The starting design was a nanobody (VHH) against the bacterial UPF0225 protein NCTC13159_02152. All structures and binding changes described here were computational predictions, not observations.

Target: MARPDSSRPRAPENEREACPCGGLAFADCCGRYLEHGDIPPTAEALMRSRYTAFVRHDAPYLLDTWAARTRPAALDFADAPQWLGLQVKAHVQHDDTHAEVEFVARYKVGGRAHRLHERSRFERSNDGRWRYIDGDLFE

Starting nanobody: EVQLVESGGGLVQTGGSLRLSCTASGSTFRIILLGWYRQVPGTQYELVAGITSGGDADYEDSVKGRFTISRDNAKNTLYLQMNSLKPEDTGMYYCAGLLSGPWVFSWGQGTQVTVSS

Here is the predicted structure of the unmutated complex.
Amino acid sequence: MARPDSSRPRAPENEREACPCGGLAFADCCGRYLEHGDIPPTAEALMRSRYTAFVRHDAPYLLDTWAARTRPAALDFADAPQWLGLQVKAHVQHDDTHAEVEFVARYKVGGRAHRLHERSRFERSNDGRWRYIDGDLFE
Amino acid sequence: EVQLVESGGGLVQTGGSLRLSCTASGSTFRIILLGWYRQVPGTQYELVAGITSGGDADYEDSVKGRFTISRDNAKNTLYLQMNSLKPEDTGMYYCAGLLSGPWVFSWGQGTQVTVSS
């Protein structure tokens, strides 16, 4: 194989790995939501878990945490970016059912780093769960 | 459904100029137009010119000084002005964008640029 093997699977599960979202080890952070079914208690926790789900190509989690009216029919990761990190800049809860999270996610394409800077909107659905609606991009 | 449509390619002699355009349409998701990539047959895609959200341009070394990327946000259009073209610039040129929301790249169908000796 001519390329460096950075795509090689991570170390076995008995070795702790940092959560992609920048929190604690994955198992103690977003792994609670993605793998154990815990419910994110805030829009920020949800947003961090969705970022981690994008890194891991977890389409079922992403679609289930999307508001129905804005949800895409499917997700295809064939052309997904290589994510490099997340910085949450602000979390504002407007009321019991509406919140916003501002963040910067870094990604690589063509060997160069880029920034996705977004203020995402979230709502709490009738089942009590936060879901992603859409967002505004910073220029 | 996002659609990126490239245009402006064609056959031109060495030293000539072309202007590529890429227009994004047809989606409820916003798209961040990222830049121009090219594929020479038998190779992988390579970045030719990129543009950040703040308007900063970045170029492959071999095109610096000859190519200029620009963006018209009102028209949702990305441009590549290509001057002093060389035979090694020959290839299929693709516009790329990132869909906000689903966070996946979107690519156009490509426009062929052929530079003759």
């Amino acid at each position: 194989m001519a390329r460096p093997d950075s795509s090689r699977p991570r170390a076995p599960e008995n070795e702790r790995e940092a959560c992609p979202c920048g929190g604690l080890a994955f198992a103690d952070c977003c792994g609670r939501y993605l793998e154990h079914g815990d419910i994110p208690p805030t829009a920020e926790a949800l947003m961090r878990s969705r970022y981690t789900a994008f890194v891991r190509h977890d389409a079922p989690y992403l679609l289930d945490t999307w508001a129905a009216r804005t949800r895409p029919a499917a997700l295809d990761f064939a052309d997904a970016p290589q994510w490099l990190g997340l910085q949450v800049k602000a979390h504002v809860q407007h009321d019991d059912t509406h919140a916003e999270v501002e963040f910067v996610a870094r990604y690589k394409v063509g060997g160069r780093a880029h920034r996705l800077h977004e203020r995402s909107r979230f709502e709490r659905s009738n089942d009590g769960r936060w879901r992603y609606i859409d967002g505004d991009l910073f220029e | 459904e996002v659609q990126l449509v490239e245009s402006g390619g064609g056959l031109v002699q060495t030293g000539g100029s072309l202007r590529l355009s890429c227009t994004a349409s047809g989606s409820t998701f916003r798209i961040i137009l990222l830049g121009w990539y090219r594929q020479v047959p038998g190779t992988q895609y390579e970045l030719v010119a990129g543009i950040t959200s703040g308007g900063d341009a970045d170029y492959e070394d071999s095109v610096k000084g000859r190519f200029t990327i620009s963006r018209d946000n009102a028209k949702n259009t990305l441009y590549l002005q290509m001057n002093s073209l060389k035979p090694e610039d020959t290839g299929m040129y693709y516009c790329a964008g990132l869909l906000s929301g689903p966070w996946v790249f979107s690519w156009g169908q490509g426009t062929q640029v052929t530079v003759s000796s």

Residues are numbered sequentially along each chain, without an antibody scheme. The binder's CDR3 placed W103 among target Y51, F54, W83, F103 and L116. Nearby, binder L98 lay against target P81 and Y107, S100 hydrogen-bonded to target E118, and F105 met target D79 through P81 and V109. CDR1 touched target W66, P72, Y107 and L137, while D58 in CDR2 formed a salt bridge with target R112. Each variant was made from the best design so far, called the template.

## R30N and V104T

Against the template, the R30N/V104T variant tied on predicted affinity. Binder N30 kept arginine's contact with target L137 and added a hydrogen bond to the G135 backbone. Binder T104 bonded to the backbone of target D79, which valine had only grazed. The new bonds may merely have replaced bonds to water, and neither substitution was kept.

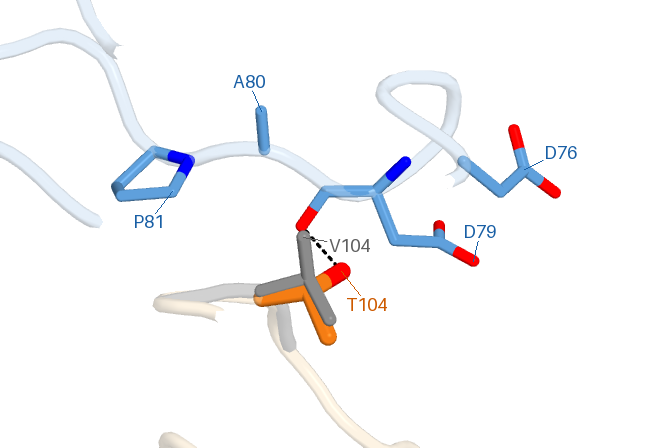
V104T beside target D76, D79, A80 and P81, with the old side chain gray, the new one orange and target residues blue. In every panel, a dashed line is a polar contact in that particular model; a bond that most other predictions lack is treated as absent in the text.

## S53F and L99F

The computed binding call for S53F with L99F was a loss. Binder F53 leaned on target E139, which serine had scarcely reached, while position 99 made no lasting contact either way. Binder R30 lost its packing on target L137, and F105 its packing on D79 and A80. The added bulk may have shifted the loops, and the template stayed.

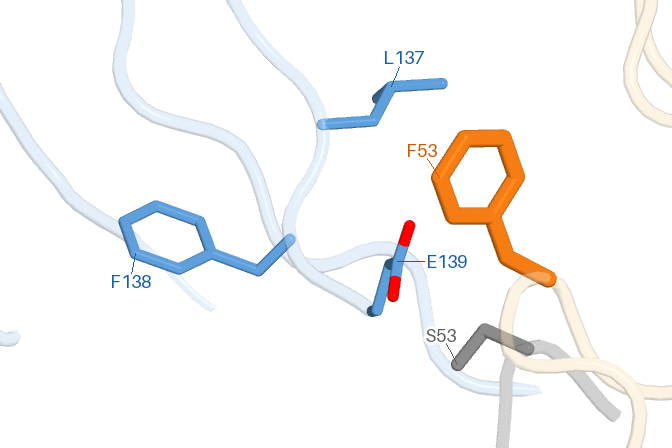
S53F with target L137, F138 and E139.

## P102M

The modeled complex suggested that P102M left binding about the same. The binder's proline had rested on target W66, whereas methionine reached P72 and L75. Binder F29 also left W66. This looked like an even trade of nonpolar contacts, and it was not adopted.

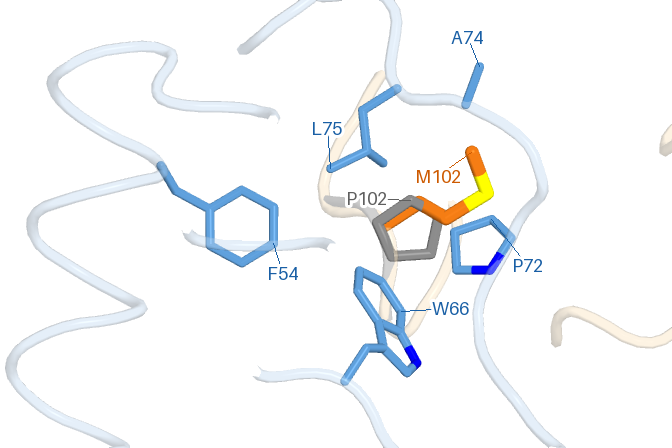
P102M with target F54, W66, P72, A74 and L75.

## S100T and P102G

For the S100T/P102G variant, predicted affinity declined sharply, and no reliable pose emerged. Binder S100 had bonded to target E118 and touched L137, while P102 had met W66. Threonine retains a hydroxyl, but glycine removes a nonpolar side chain and frees the backbone, possibly unsettling the neighboring W103. The pair was dropped.

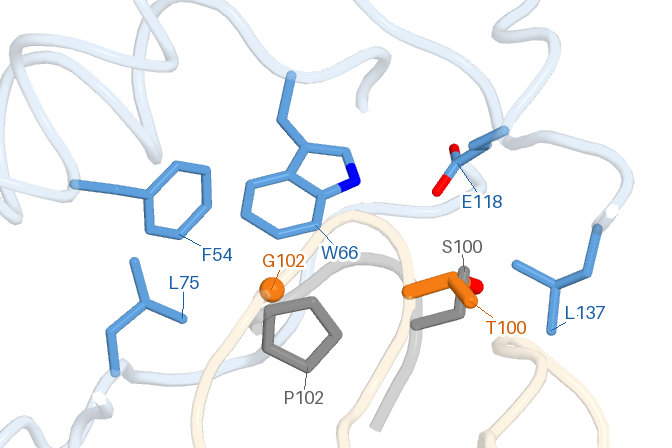
S100T and P102G with target F54, W66, L75, E118 and L137.

## L98W and W103K

The L98W/W103K variant's affinity was estimated to be far lower than the template's, and its placement was uncertain. Lysine put a charge where binder W103 had filled a largely aromatic pocket, and tryptophan may have crowded the space binder L98 occupied against target P81 and Y107. Either could have been responsible, and both were discarded.

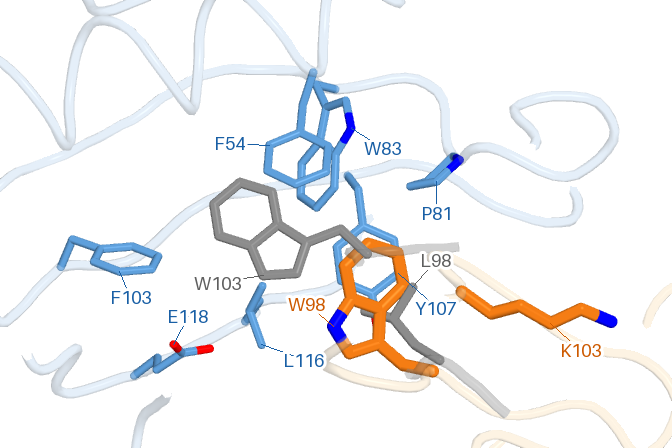
W103K and L98W, laid onto the earlier design's pose, with target F54, P81, W83, F103, Y107, L116 and E118.

## L98T

The L98T variant lost heavily on predicted affinity and could not be positioned with confidence. Shorter and more polar than leucine, threonine probably could not cover the rings of target P81 and Y107. Made alone, this substitution showed how much the model depended on binder L98, which was retained.

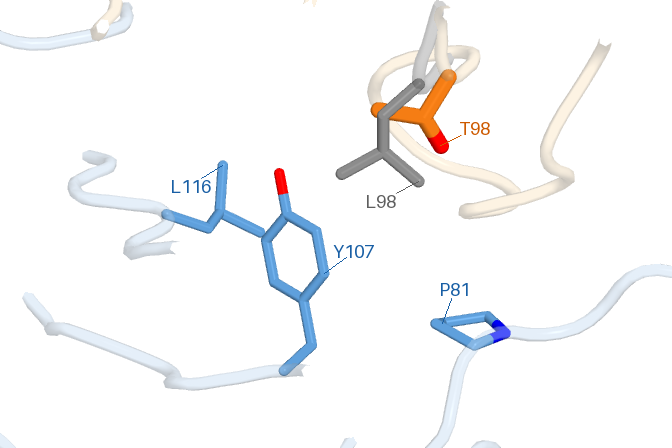
L98T with target P81, Y107 and L116.

## R30P and G101S

The predicted binding call for R30P with G101S was a loss. Binder P30 still touched target L137, and S101, like glycine, only brushed W66 and Y132. Binder P102 gained target L75, but F29 lost W66 and P72. Both substitutions restrict backbone freedom, so altered loop shape was a plausible cause. Neither was kept.

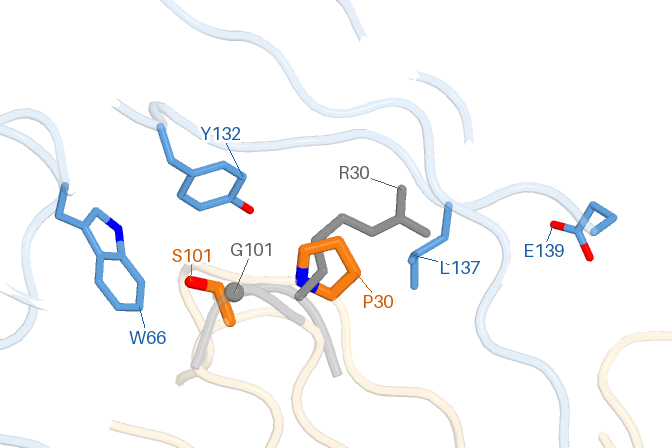
R30P and G101S with target W66, Y132, L137 and E139.

## L33F and S53N

The model suggested that L33F with S53N tightened binding. Binder L33 had made no consistent contact, but phenylalanine settled against target Y107, V109 and H114, a surface suited to an aromatic ring. Binder N53 reached beyond serine to touch target L137 and hydrogen-bond to the F138 backbone.

Binder I32 also gained target Y107 and L116, and L47 moved from target R112 to V109, although F29 lost W66 and F105 lost A80. The credit could not be divided between the substitutions, and both entered the template.

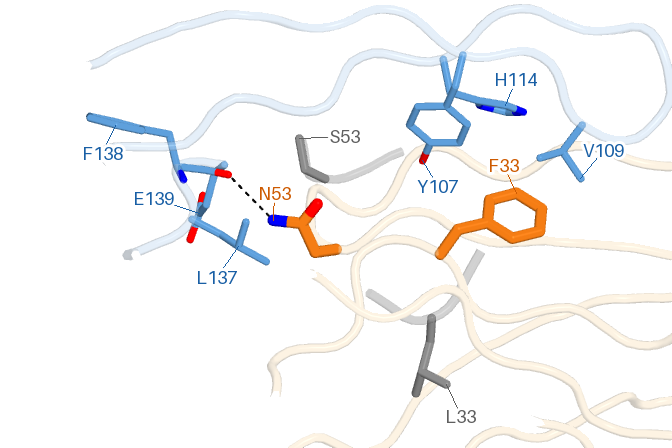
S53N and L33F with target Y107, V109, H114, L137, F138 and E139.

## R30H and W103S

For the R30H/W103S variant, computed affinity fell steeply. Binder H30 preserved the contact with target L137, but S103 touched only F54, abandoning Y51, W83, F103 and L116. Binder L47 also lost target V109. The emptied pocket was the likeliest cause, though it was not tested alone, and the template stood.

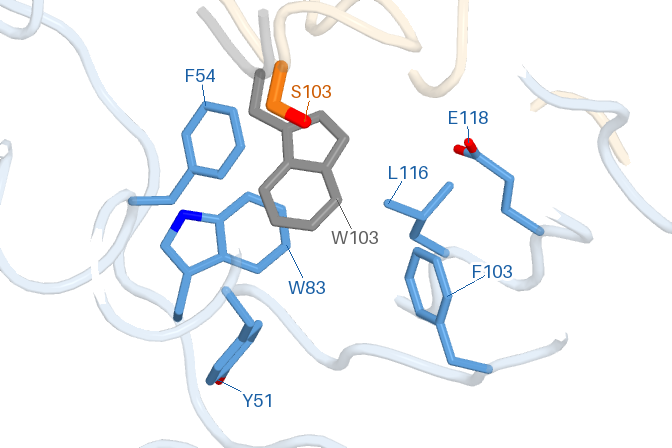
W103S with target Y51, F54, W83, F103, L116 and E118.

## I31P and A57I

The I31P/A57I variant's affinity was estimated to be higher than the template's. The substituted residues did not explain this directly: binder position 31 only skimmed target L137 before and after, and I57 lacked even alanine's faint contact with R112. However, binder R30 gained a hydrogen bond to the target G135 backbone and the I32 backbone gained one to Y107, while P102 eased off W66. Proline may have held CDR1 in a favorable shape. Both substitutions were carried forward.

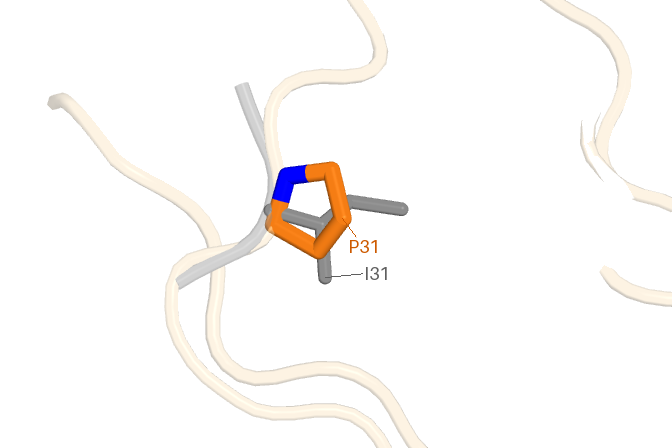
I31P, with no target residue close enough to be drawn.

## T52L and Y59E

Against the template, the T52L/Y59E variant lost on predicted affinity. Binder L52 met target H114 as threonine had, and position 59, previously without stable contact, gained a backbone hydrogen bond to R112. Meanwhile, binder I32 lost its bond to target Y107, F33 slipped off that ring, and L47 left V109. Weaker packing around Y107 may have outweighed the new bond, and the pair was set aside.

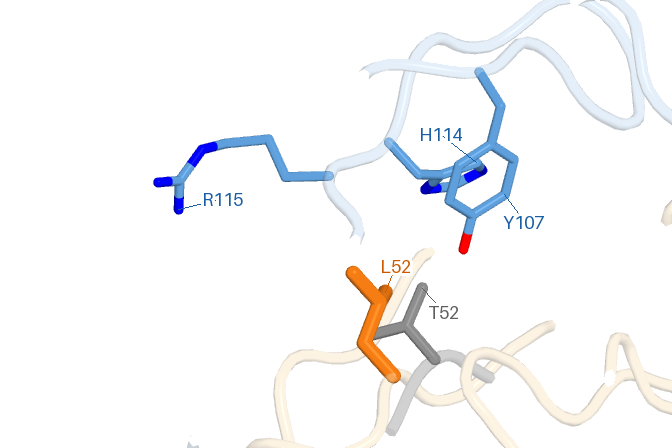
T52L with target Y107, H114 and R115.

## P102F and F105V

The computed binding call for P102F with F105V was a large loss. Binder F102 covered target W66, P72 and L75, more than proline had. But V105 gave up phenylalanine's packing on target D79 and V109 and only grazed D76. Binder S100 and I32 lost their bonds to target E118 and Y107, and V104 left F77. CDR3 appeared to have been unseated, though either substitution could have done it. Neither was retained.

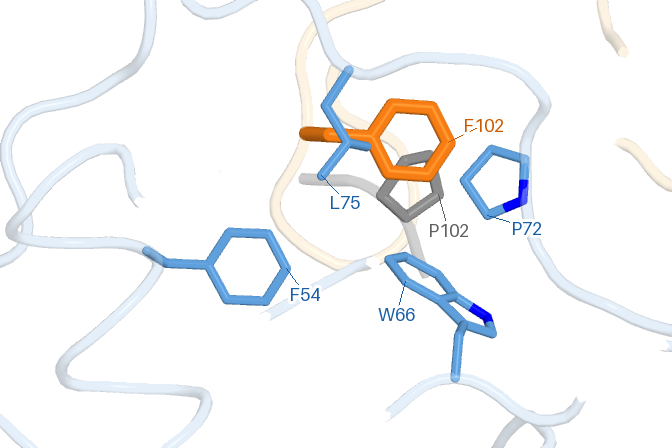
P102F with target F54, W66, P72 and L75.

## D56I

The modeled complex suggested that D56I made little difference to binding. Neither side chain engaged the target consistently. Binder I32 lost its bond to target Y107 and its contact with L137, and L47 lost V109, so these contacts could apparently lapse at little cost. The template kept D56.

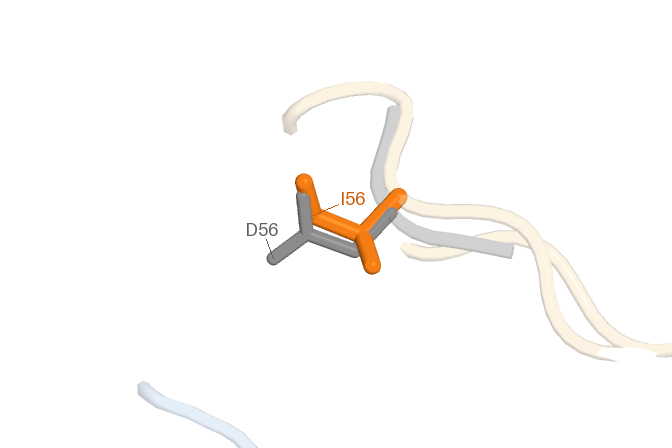
D56I, with no target residue near enough to be shown.

## R30K and S100T

For the R30K/S100T variant, predicted affinity held steady. Binder K30 kept the bond to the target G135 backbone and added a salt bridge with D136, but like arginine it sat near positively charged R121. Binder T100 kept the bond to target E118 while losing L137. Binder I32 lost its bond to target Y107, and L47 left V109 and G110. The variant was not adopted, but its tolerance of threonine pointed to P102G as the likelier problem in the earlier pairing.

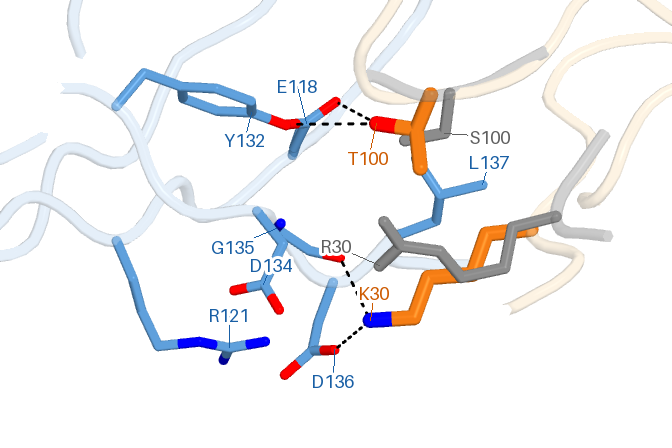
R30K and S100T with target E118, R121, Y132, D134, G135, D136 and L137.

## G54V

The G54V variant's affinity was estimated to be higher than the template's. Binder G54 had hardly reached target E139, whereas valine packed against it, plausibly using the glutamate's nonpolar carbons. Although binder L47 lost target V109, the gain belonged to this substitution alone, and it joined the template.

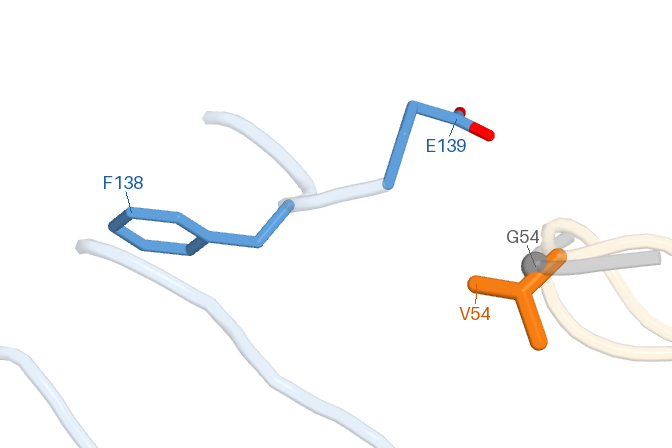
G54V with target F138 and E139.

## T52Y and L98R

The T52Y/L98R variant lost badly on predicted affinity and yielded no dependable pose. Tyrosine added bulk where binder T52 had met target H114, and arginine brought charge to binder L98's seat on P81 and Y107. The earlier L98T result made losing leucine a likely cause, without clearing T52Y. Both were discarded.

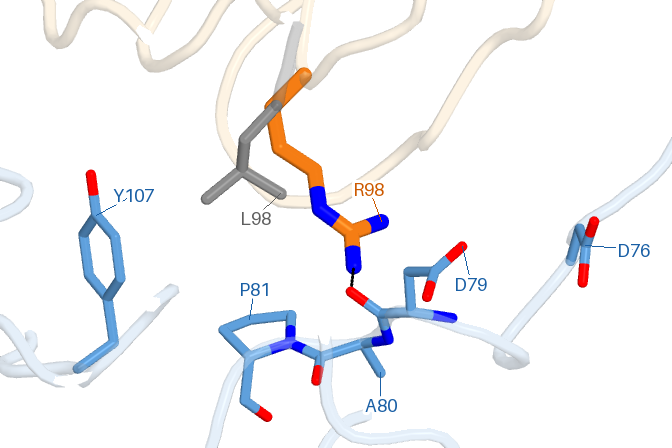
L98R with target D76, D79, A80, P81 and Y107.

## What the target wanted

The best design carried I31P, L33F, S53N, G54V and A57I. Its interface was modeled confidently, and it was predicted to bind far better than the start.

Final nanobody: EVQLVESGGGLVQTGGSLRLSCTASGSTFRPIFLGWYRQVPGTQYELVAGITNVGDIDYEDSVKGRFTISRDNAKNTLYLQMNSLKPEDTGMYYCAGLLSGPWVFSWGQGTQVTVSS

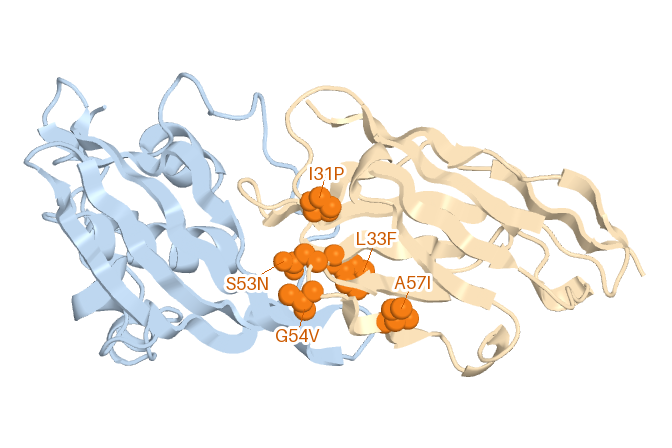
The final complex, with the target pale blue, the binder pale orange and side chains that differ from the start as orange spheres.

The predictions favored a hydrophobic CDR3 core: binder W103 in the pocket of target Y51, F54, W83, F103 and L116, leucine at 98 against P81 and Y107, and F105 over D79 and V109. Every variant that replaced one of these fared far worse, though only L98 was changed alone. A small hydroxyl side chain at binder position 100 suited target E118.

Around that core, they favored an aromatic ring at binder 33 against target Y107, V109 and H114, together with asparagine at 53 for the F138 backbone. They also favored valine at 54 against target E139, and P31 paired with I57. Binder D58 kept its salt bridge to target R112 but was never varied.

The changes to avoid were smaller or charged residues in the core and, less certainly, glycine at binder 102 or extra bulk at 52. New polar contacts at binder 30 and 104 brought no predicted gain in the combinations tried.